The target is a LuxR-type helix-turn-helix domain protein from Bacillota. Its site is a mostly helical surface with an adjoining loop, and the binder is an 89-residue helical miniprotein.

Target sequence: MSTYRPEKILDRLTPREIELLQKLVQSQSMKELAKELYISERTLYNHLTNIYSKLDASNLIEAYNKAMELGYINPVM

Starting binder: NGWTKKERKIVNKIMLKLKNLILGIDKFLDKKVKEDPDNKKYQKAKKFVDKNIDDVMKLLVEAFPSPKAFIKFIKALIKYLTEIIKILA

The predicted pose of the binder on its target:
Amino acid sequence: MSTYRPEKILDRLTPREIELLQKLVQSQSMKELAKELYISERTLYNHLTNIYSKLDASNLIEAYNKAMELGYINPVM
Amino acid sequence: NGWTKKERKIVNKIMLKLKNLILGIDKFLDKKVKEDPDNKKYQKAKKFVDKNIDDVMKLLVEAFPSPKAFIKFIKALIKYLTEIIKILA
């Protein structure tokens, strides 16, 4: 039986996670952003935890910079 | 001070598990309140969770940078879980 693949499906950022990251760096509060997106704060924090884990990032600025390095987000300039 | 590279990999796995635990308890209580709407313990526990879960999740996200922030989160998490257990006991 050789159908096993050690594919961890690479946990890429989803389109939703990319959108959230871009909106967060535009200086919105977590509460206001959650309200804008019609989701709860706990759902927003869930997304951030996944983003930080996927990017091996410790904060929002690091996450944004890593997303640019990986091609998820275009550089501002 | 921050995490070493090796510690960060371990901590990220722990953080995902703790996130899933926190959100799992929330979903469990949602289900129990719907299944047994007259149960005062589930109602009280769900009210406590709704009041506090966003603050706990914020501390979880803030714990990624450092062991000090992680310890702060763990202390808050233990207090949060202990109160839920007291309500449901």
């Amino acid at each position: 039986m050789s159908t096993y693949r050690p594919e961890k499906i690479l946990d890429r950022l989803t389109p939703r996670e990319i959108e959230l990251l871009q909106k967060l760096v535009q200086s919105q509060s977590m509460k206001e952003l959650a309200k804008e997106l019609y989701i709860s704060e706990r759902t927003l924090y869930n997304h951030l935890t996944n983003i930080y884990s996927k990017l091996d990032a410790s904060n929002l600025i690091e996450a944004y910079n890593k997303a640019m390095e990986l091609g998820y987000i275009n550089p501002v300039m | 001070n921050g995490w070493t590279k090796k510690e960060r990999k371990i901590v990220n796995k722990i953080m995902l598990k703790l996130k899933n635990l926190i959100l799992g308890i929330d979903k469990f209580l949602d289900k129990k309140v719907k299944e047994d709407p007259d149960n005062k313990k589930y109602q009280k526990a769900k009210k406590f969770v709704d009041k506090n879960i966003d603050d706990v999740m914020k501390l979880l996200v803030e714990a990624f940078p450092s062991p000090k922030a992680f310890i702060k989160f763990i202390k808050a998490l233990i207090k949060y879980l202990t109160e839920i257990i007291k309500i449901l006991a």

The site runs from the target's Glu41 to Ser53, through its Asp56–Ser58 loop, to Glu62 and Lys66. All structures and binding outcomes here are computed, not measured. Each round makes mutations in the template, the best binder so far, and is judged against it.

Problem 1. If the template acquires asparagine 12 to histidine, leucine 16 to asparagine and methionine 57 to isoleucine, which way does predicted binding move?

Solution. Sharply downward, with no reliable docking. On helix 1, Asn12 hydrogen-bonds to the target's Asp56 and Leu16 rests against its Ser53; on helix 2, Met57 meets its Tyr45. Any of these contacts may suffer. The starting binder remains the template.

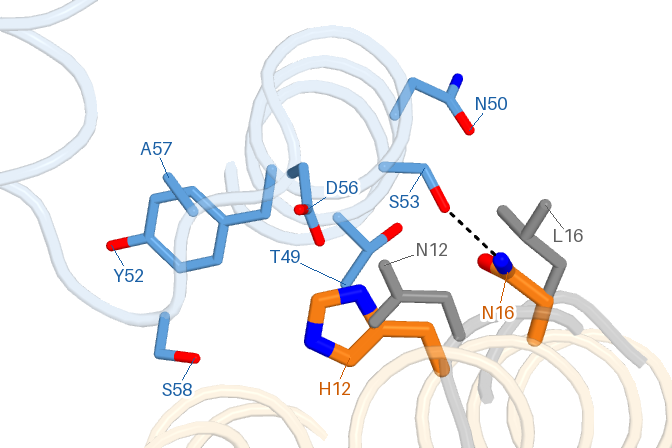
Asparagine 12 to histidine and leucine 16 to asparagine near the target's Ser53 and Asp56, with old side chains gray, new ones orange and target residues blue. The close-ups each come from a single predicted structure, whose polar contacts are dashed; the text goes by what most predictions agree on, which may be fewer bonds.

Problem 2. What is the predicted outcome of lysine 58 to valine with leucine 60 to threonine?

Solution. A large reduction, leaving the complex uncertain. The template's Lys58 lies against the target's Tyr45, and Leu60 against its Thr49. Shorter, β-branched replacements may reach less well or weaken helix 2.

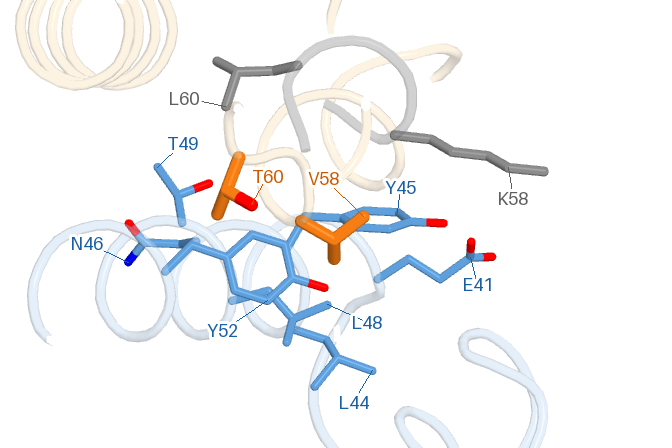
Lysine 58 to valine and leucine 60 to threonine, overlaid on the template's pose near the target's Tyr45 and Thr49.

Problem 3. Does combining leucine 23 to phenylalanine, lysine 58 to glutamine and leucine 60 to phenylalanine gain or lose predicted affinity?

Solution. It loses heavily, and no dependable binding mode emerges. Leu23, on helix 1, fits against the target's Arg42 and Asn46. Rings may crowd this spot or the target's Thr49, though losing Lys58 could also matter.

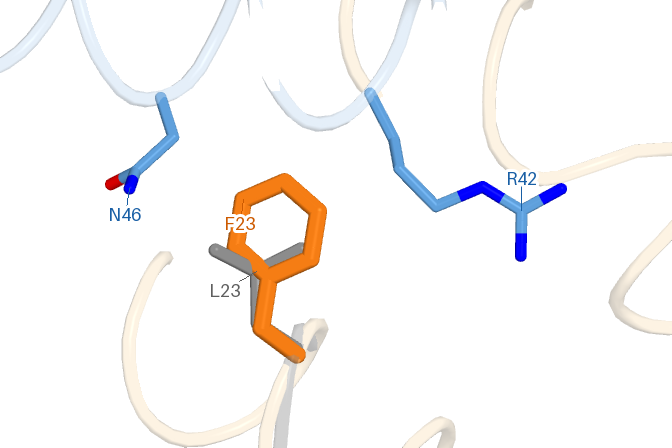
Leucine 23 to phenylalanine, overlaid on the template's pose beside the target's Arg42 and Asn46.

Problem 4. Label methionine 57 to isoleucine with lysine 58 to arginine as a predicted gain, loss or neutral.

Solution. A large loss, without a convincing complex. Both original side chains touch the target's Tyr45. Arginine preserves the charge, so shape or flexibility may matter at either position.

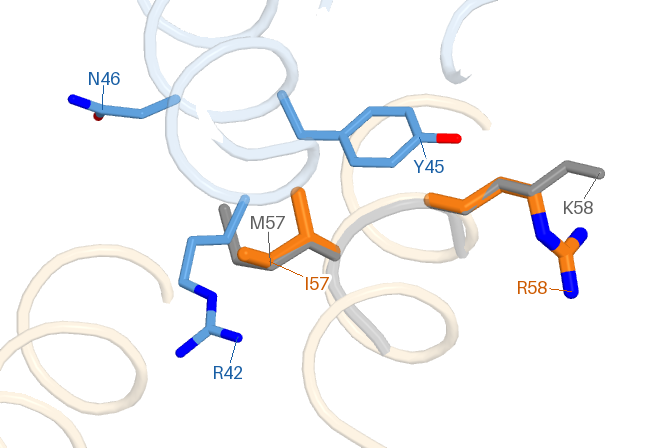
Methionine 57 to isoleucine and lysine 58 to arginine, overlaid on the template's pose near the target's Tyr45.

Problem 5. Say we introduce leucine 23 to isoleucine, aspartate 50 to tyrosine and lysine 58 to glutamate. Gain, loss or no real change in predicted binding?

Solution. A steep loss, with placement unresolved. Tyrosine cannot keep Asp50's salt bridge from helix 2 to the target's Arg42, but the altered shape at 23 and reversed charge at 58 are also suspects.

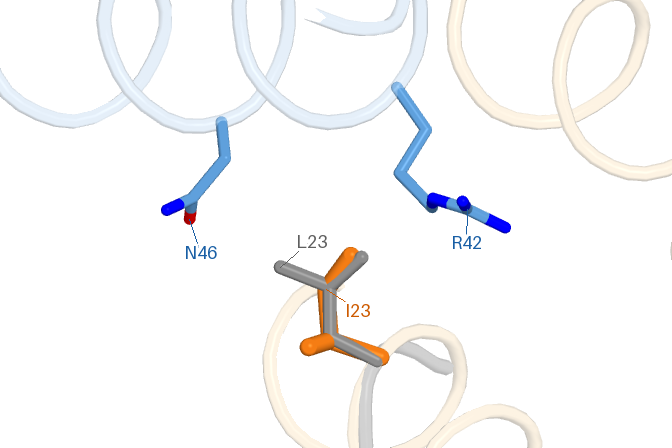
Leucine 23 to isoleucine beside the target's Arg42 and Asn46.

Problem 6. True or false: aspartate 54 to lysine with valine 61 to histidine costs predicted binding.

Solution. True, severely; docking becomes unreliable. On helix 2, Asp54 pairs with the target's Arg42, which should repel lysine. Val61 nestles among the target's Tyr45, Leu48 and Tyr52, a hydrophobic patch that may not suit a polar ring.

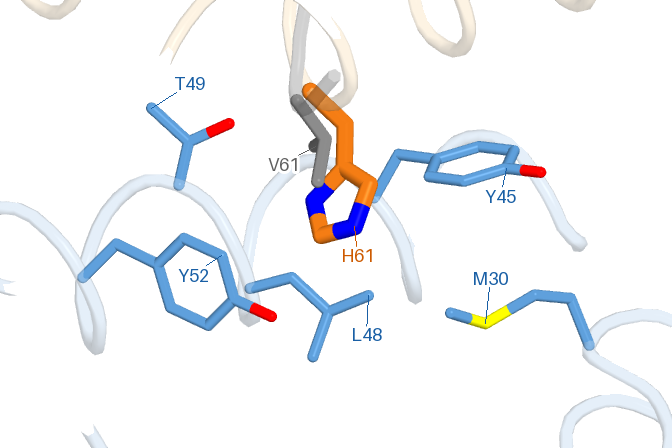
Valine 61 to histidine near the target's Tyr45, Leu48 and Tyr52.

Problem 7. With lysine 19 to threonine, lysine 58 to leucine and valine 61 to tryptophan, where does predicted binding go?

Solution. Far downward, with no trustworthy arrangement. Lys19 reaches from helix 1 to hydrogen-bond with the target's Asn46 and Asn50. Threonine is probably too short, tryptophan may overfill Val61's niche, and Lys58 is again replaced.

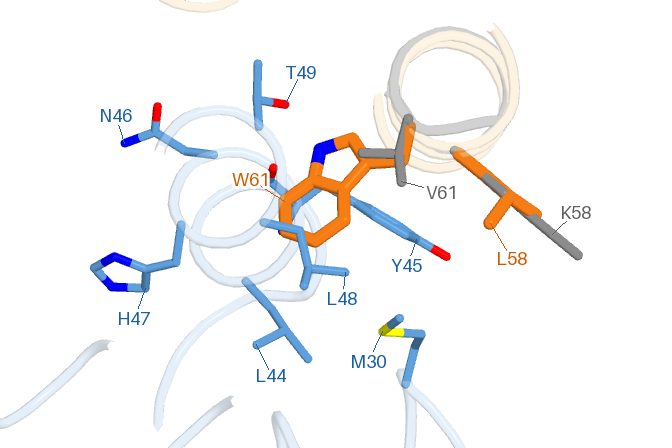
Valine 61 to tryptophan and lysine 58 to leucine, overlaid on the template's pose near the target's Tyr45 and Leu48.

Problem 8. What outcome is predicted for lysine 19 to proline with leucine 23 to proline?

Solution. A large reduction, and no credible fit. Both side chains touching the target's Asn46 are replaced, and proline, lacking a backbone amide hydrogen, probably disrupts helix 1.

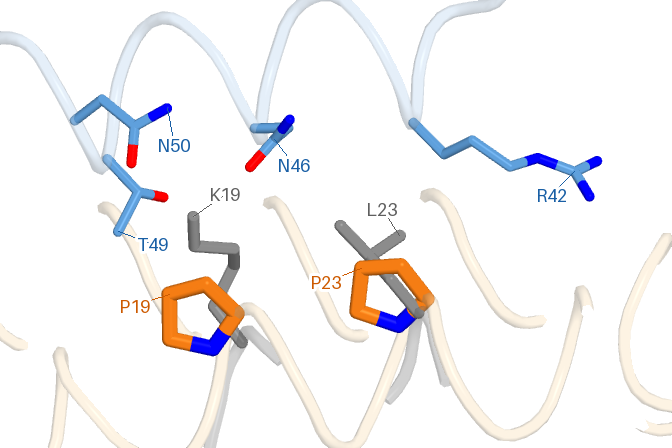
Lysine 19 to proline and leucine 23 to proline, overlaid on the template's pose near the target's Arg42, Asn46 and Asn50.

Problem 9. Does leucine 16 to isoleucine with asparagine 52 to histidine gain or lose predicted affinity?

Solution. It gains. Ile16 keeps leucine's contact with the target's Ser53 and adds its Thr49, suggesting a snugger fit. Binder position 52 makes no lasting contact either way, though an indirect contribution is possible. Both mutations enter the template.

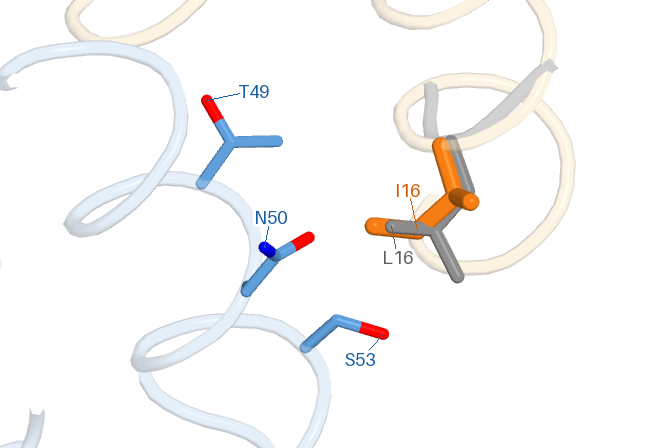
Leucine 16 to isoleucine beside the target's Thr49, Asn50 and Ser53.

Problem 10. Classify the predicted effect of aspartate 50 to serine, valine 61 to threonine and phenylalanine 64 to tyrosine: gain, loss or neutral?

Solution. Loss. Ser50 lets go of the target's Arg42, Thr61 of its Tyr52, and Tyr64 of its Thr49 and a backbone hydrogen bond to its Ser58. The binder's Pro65 also leaves Ser58. Added polarity at 61 and 64 plausibly loosens this end of helix 2.

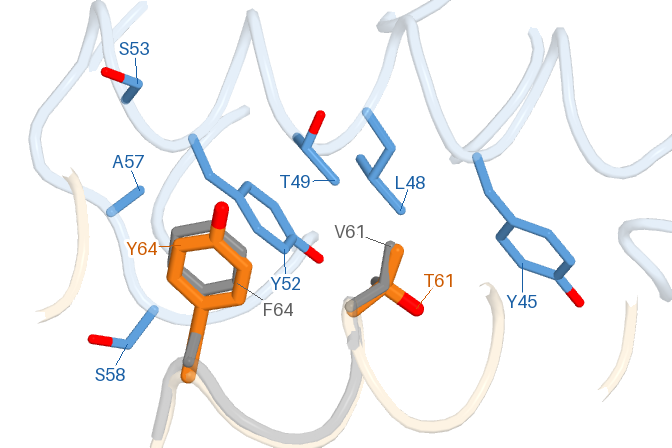
Phenylalanine 64 to tyrosine and valine 61 to threonine near the target's Thr49, Tyr52 and Ser58.

Problem 11. Say we make asparagine 1 to aspartate, asparagine 12 to serine and aspartate 54 to asparagine. Does predicted binding rise, fall or hold?

Solution. No real change, so the template stays. Position 1, in a loop, has no steady contact. Ser12 hydrogen-bonds to the target's Ser53 instead of its Asp56. Asn54 keeps a hydrogen bond to the target's Arg42 backbone, losing the salt bridge but also repulsion from the target's Glu41; these may cancel.

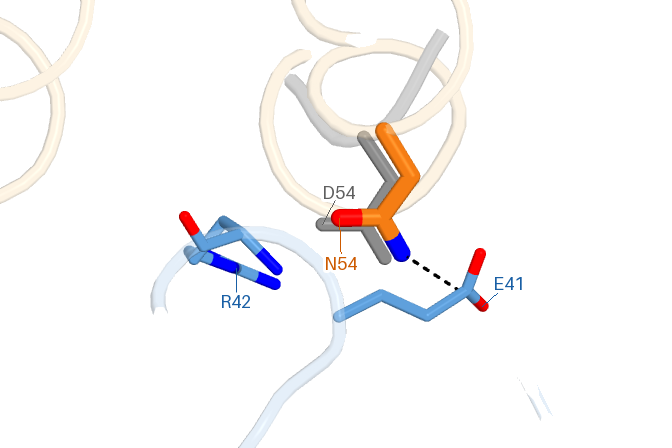
Aspartate 54 to asparagine beside the target's Glu41 and Arg42.

Problem 12. True or false: glycine 2 to proline, asparagine 12 to serine and proline 65 to glycine together cost predicted binding.

Solution. False; predicted binding improves, and all three join the template. Ser12 again bonds to the target's Ser53, Gly65 only grazes its Ser58 where proline sat against it, and Pro2 has no steady contact. Ser12 also appeared in the neutral round 11, so backbone changes may contribute; contacts alone do not explain the gain.

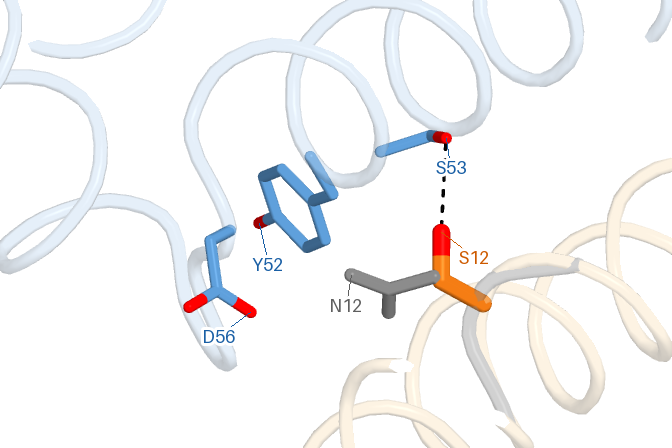
Asparagine 12 to serine near the target's Ser53 and Asp56.

Problem 13. If the template takes aspartate 26 to serine and valine 61 to glutamate, which way does predicted binding move?

Solution. Sharply downward. On helix 1, Ser26 replaces a salt bridge to the target's Arg42 with a hydrogen bond. Glu61 retains valine's neighbours, adds the target's Thr49 and hydrogen-bonds to its Tyr52. Burying a charge there may outweigh the added contacts, and the lost bridge may compound the cost.

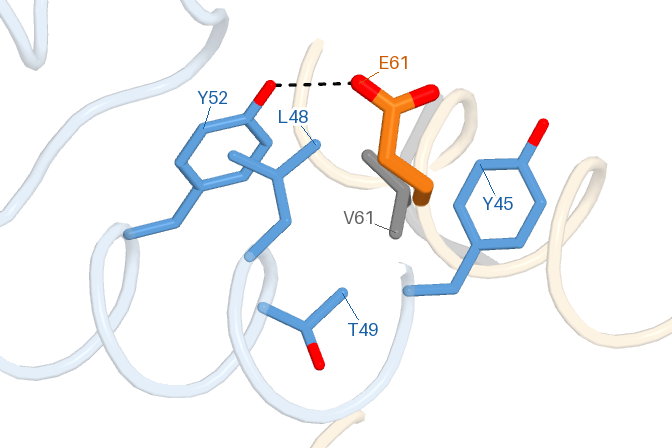
Valine 61 to glutamate among the target's Tyr45, Leu48, Thr49 and Tyr52.

Problem 14. What is the predicted outcome of aspartate 50 to asparagine with tyrosine 80 to phenylalanine?

Solution. No meaningful shift, and neither is kept. Asn50 hydrogen-bonds to the target's Arg42, which apparently substitutes for the salt bridge. Position 80, on helix 3, makes no lasting target contact.

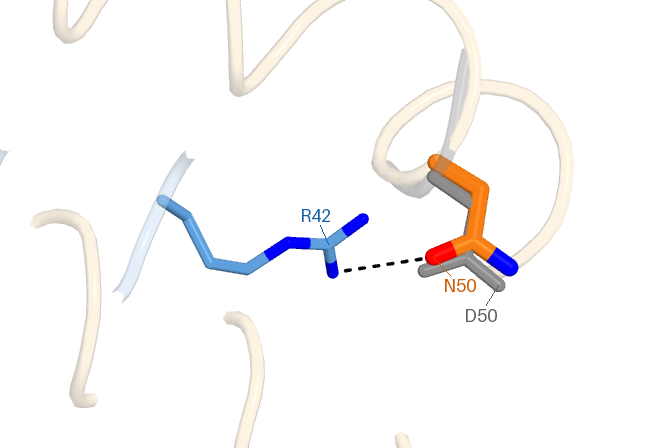
Aspartate 50 to asparagine beside the target's Arg42.

Problem 15. Does combining methionine 15 to leucine, lysine 27 to glutamine and leucine 60 to valine gain or lose predicted affinity?

Solution. Neither, so the template stands. Positions 15 and 27, on helix 1, do not steadily engage the target. Val60 still touches the target's Thr49, suggesting a smaller aliphatic residue suffices. Nearby, the binder's Lys19 loses that threonine while Met57 and Phe64 gain contacts.

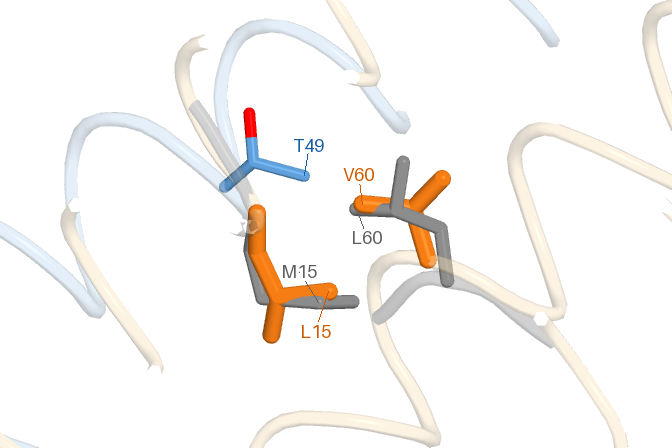
Leucine 60 to valine and methionine 15 to leucine, with the target's Thr49.

Problem 16. Label aspartate 54 to histidine, phenylalanine 64 to asparagine and glycine 65 to leucine together as a predicted gain, loss or neutral.

Solution. A large loss, with no reliable complex. Asparagine removes the ring lying against the target's Thr49, Tyr52 and Ser58. Histidine may fit poorly beside its Arg42, and leucine may crowd its loop.

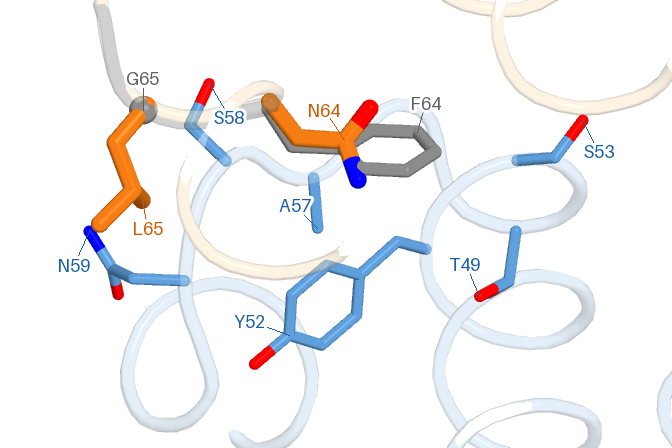
Phenylalanine 64 to asparagine and glycine 65 to leucine, overlaid on the template's pose near the target's Tyr52 and Ser58.

The best design comes from round 12, carrying Pro2, Ser12, Ile16, His52 and Gly65. Its interface is confidently modelled, and it is predicted to bind better than the starting binder.

Final binder: NPWTKKERKIVSKIMIKLKNLILGIDKFLDKKVKEDPDNKKYQKAKKFVDKHIDDVMKLLVEAFGSPKAFIKFIKALIKYLTEIIKILA

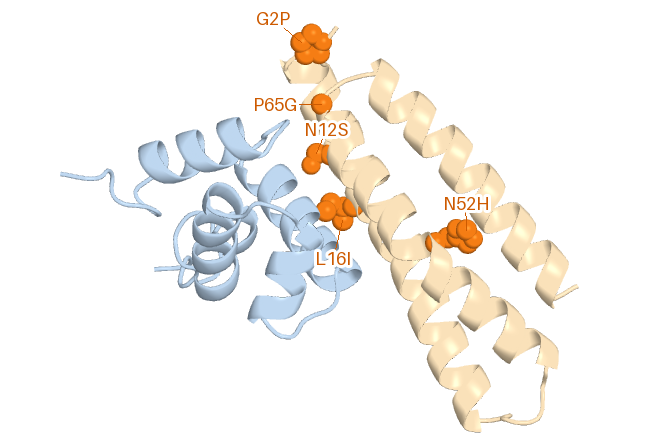
The final complex, target pale blue and binder pale orange, with side chains that differ from the start as orange spheres.

The predictions favor a hydrophobic face over the target's Tyr45, Leu48, Thr49 and Tyr52: binder Met57, leucine or valine at 60, compact Val61 and aromatic Phe64, alongside Ile16 and Lys58's long chain. Around the target's Arg42, they favor binder Leu23 and Asp26, with aspartate or asparagine at 50 and 54, although each asparagine was tried in a separate round. Binder Lys19 and Ser12 supply hydrogen bonds, while Arg8 forms salt bridges to the target's Asp56 and Glu62.

They disfavor polar, charged or bulky residues at binder position 61, polar ones at 64, positive charge at 54, prolines within helix 1 and replacement of Leu23 or Lys58. Because mutations always came in groups, each single-position preference remains an inference.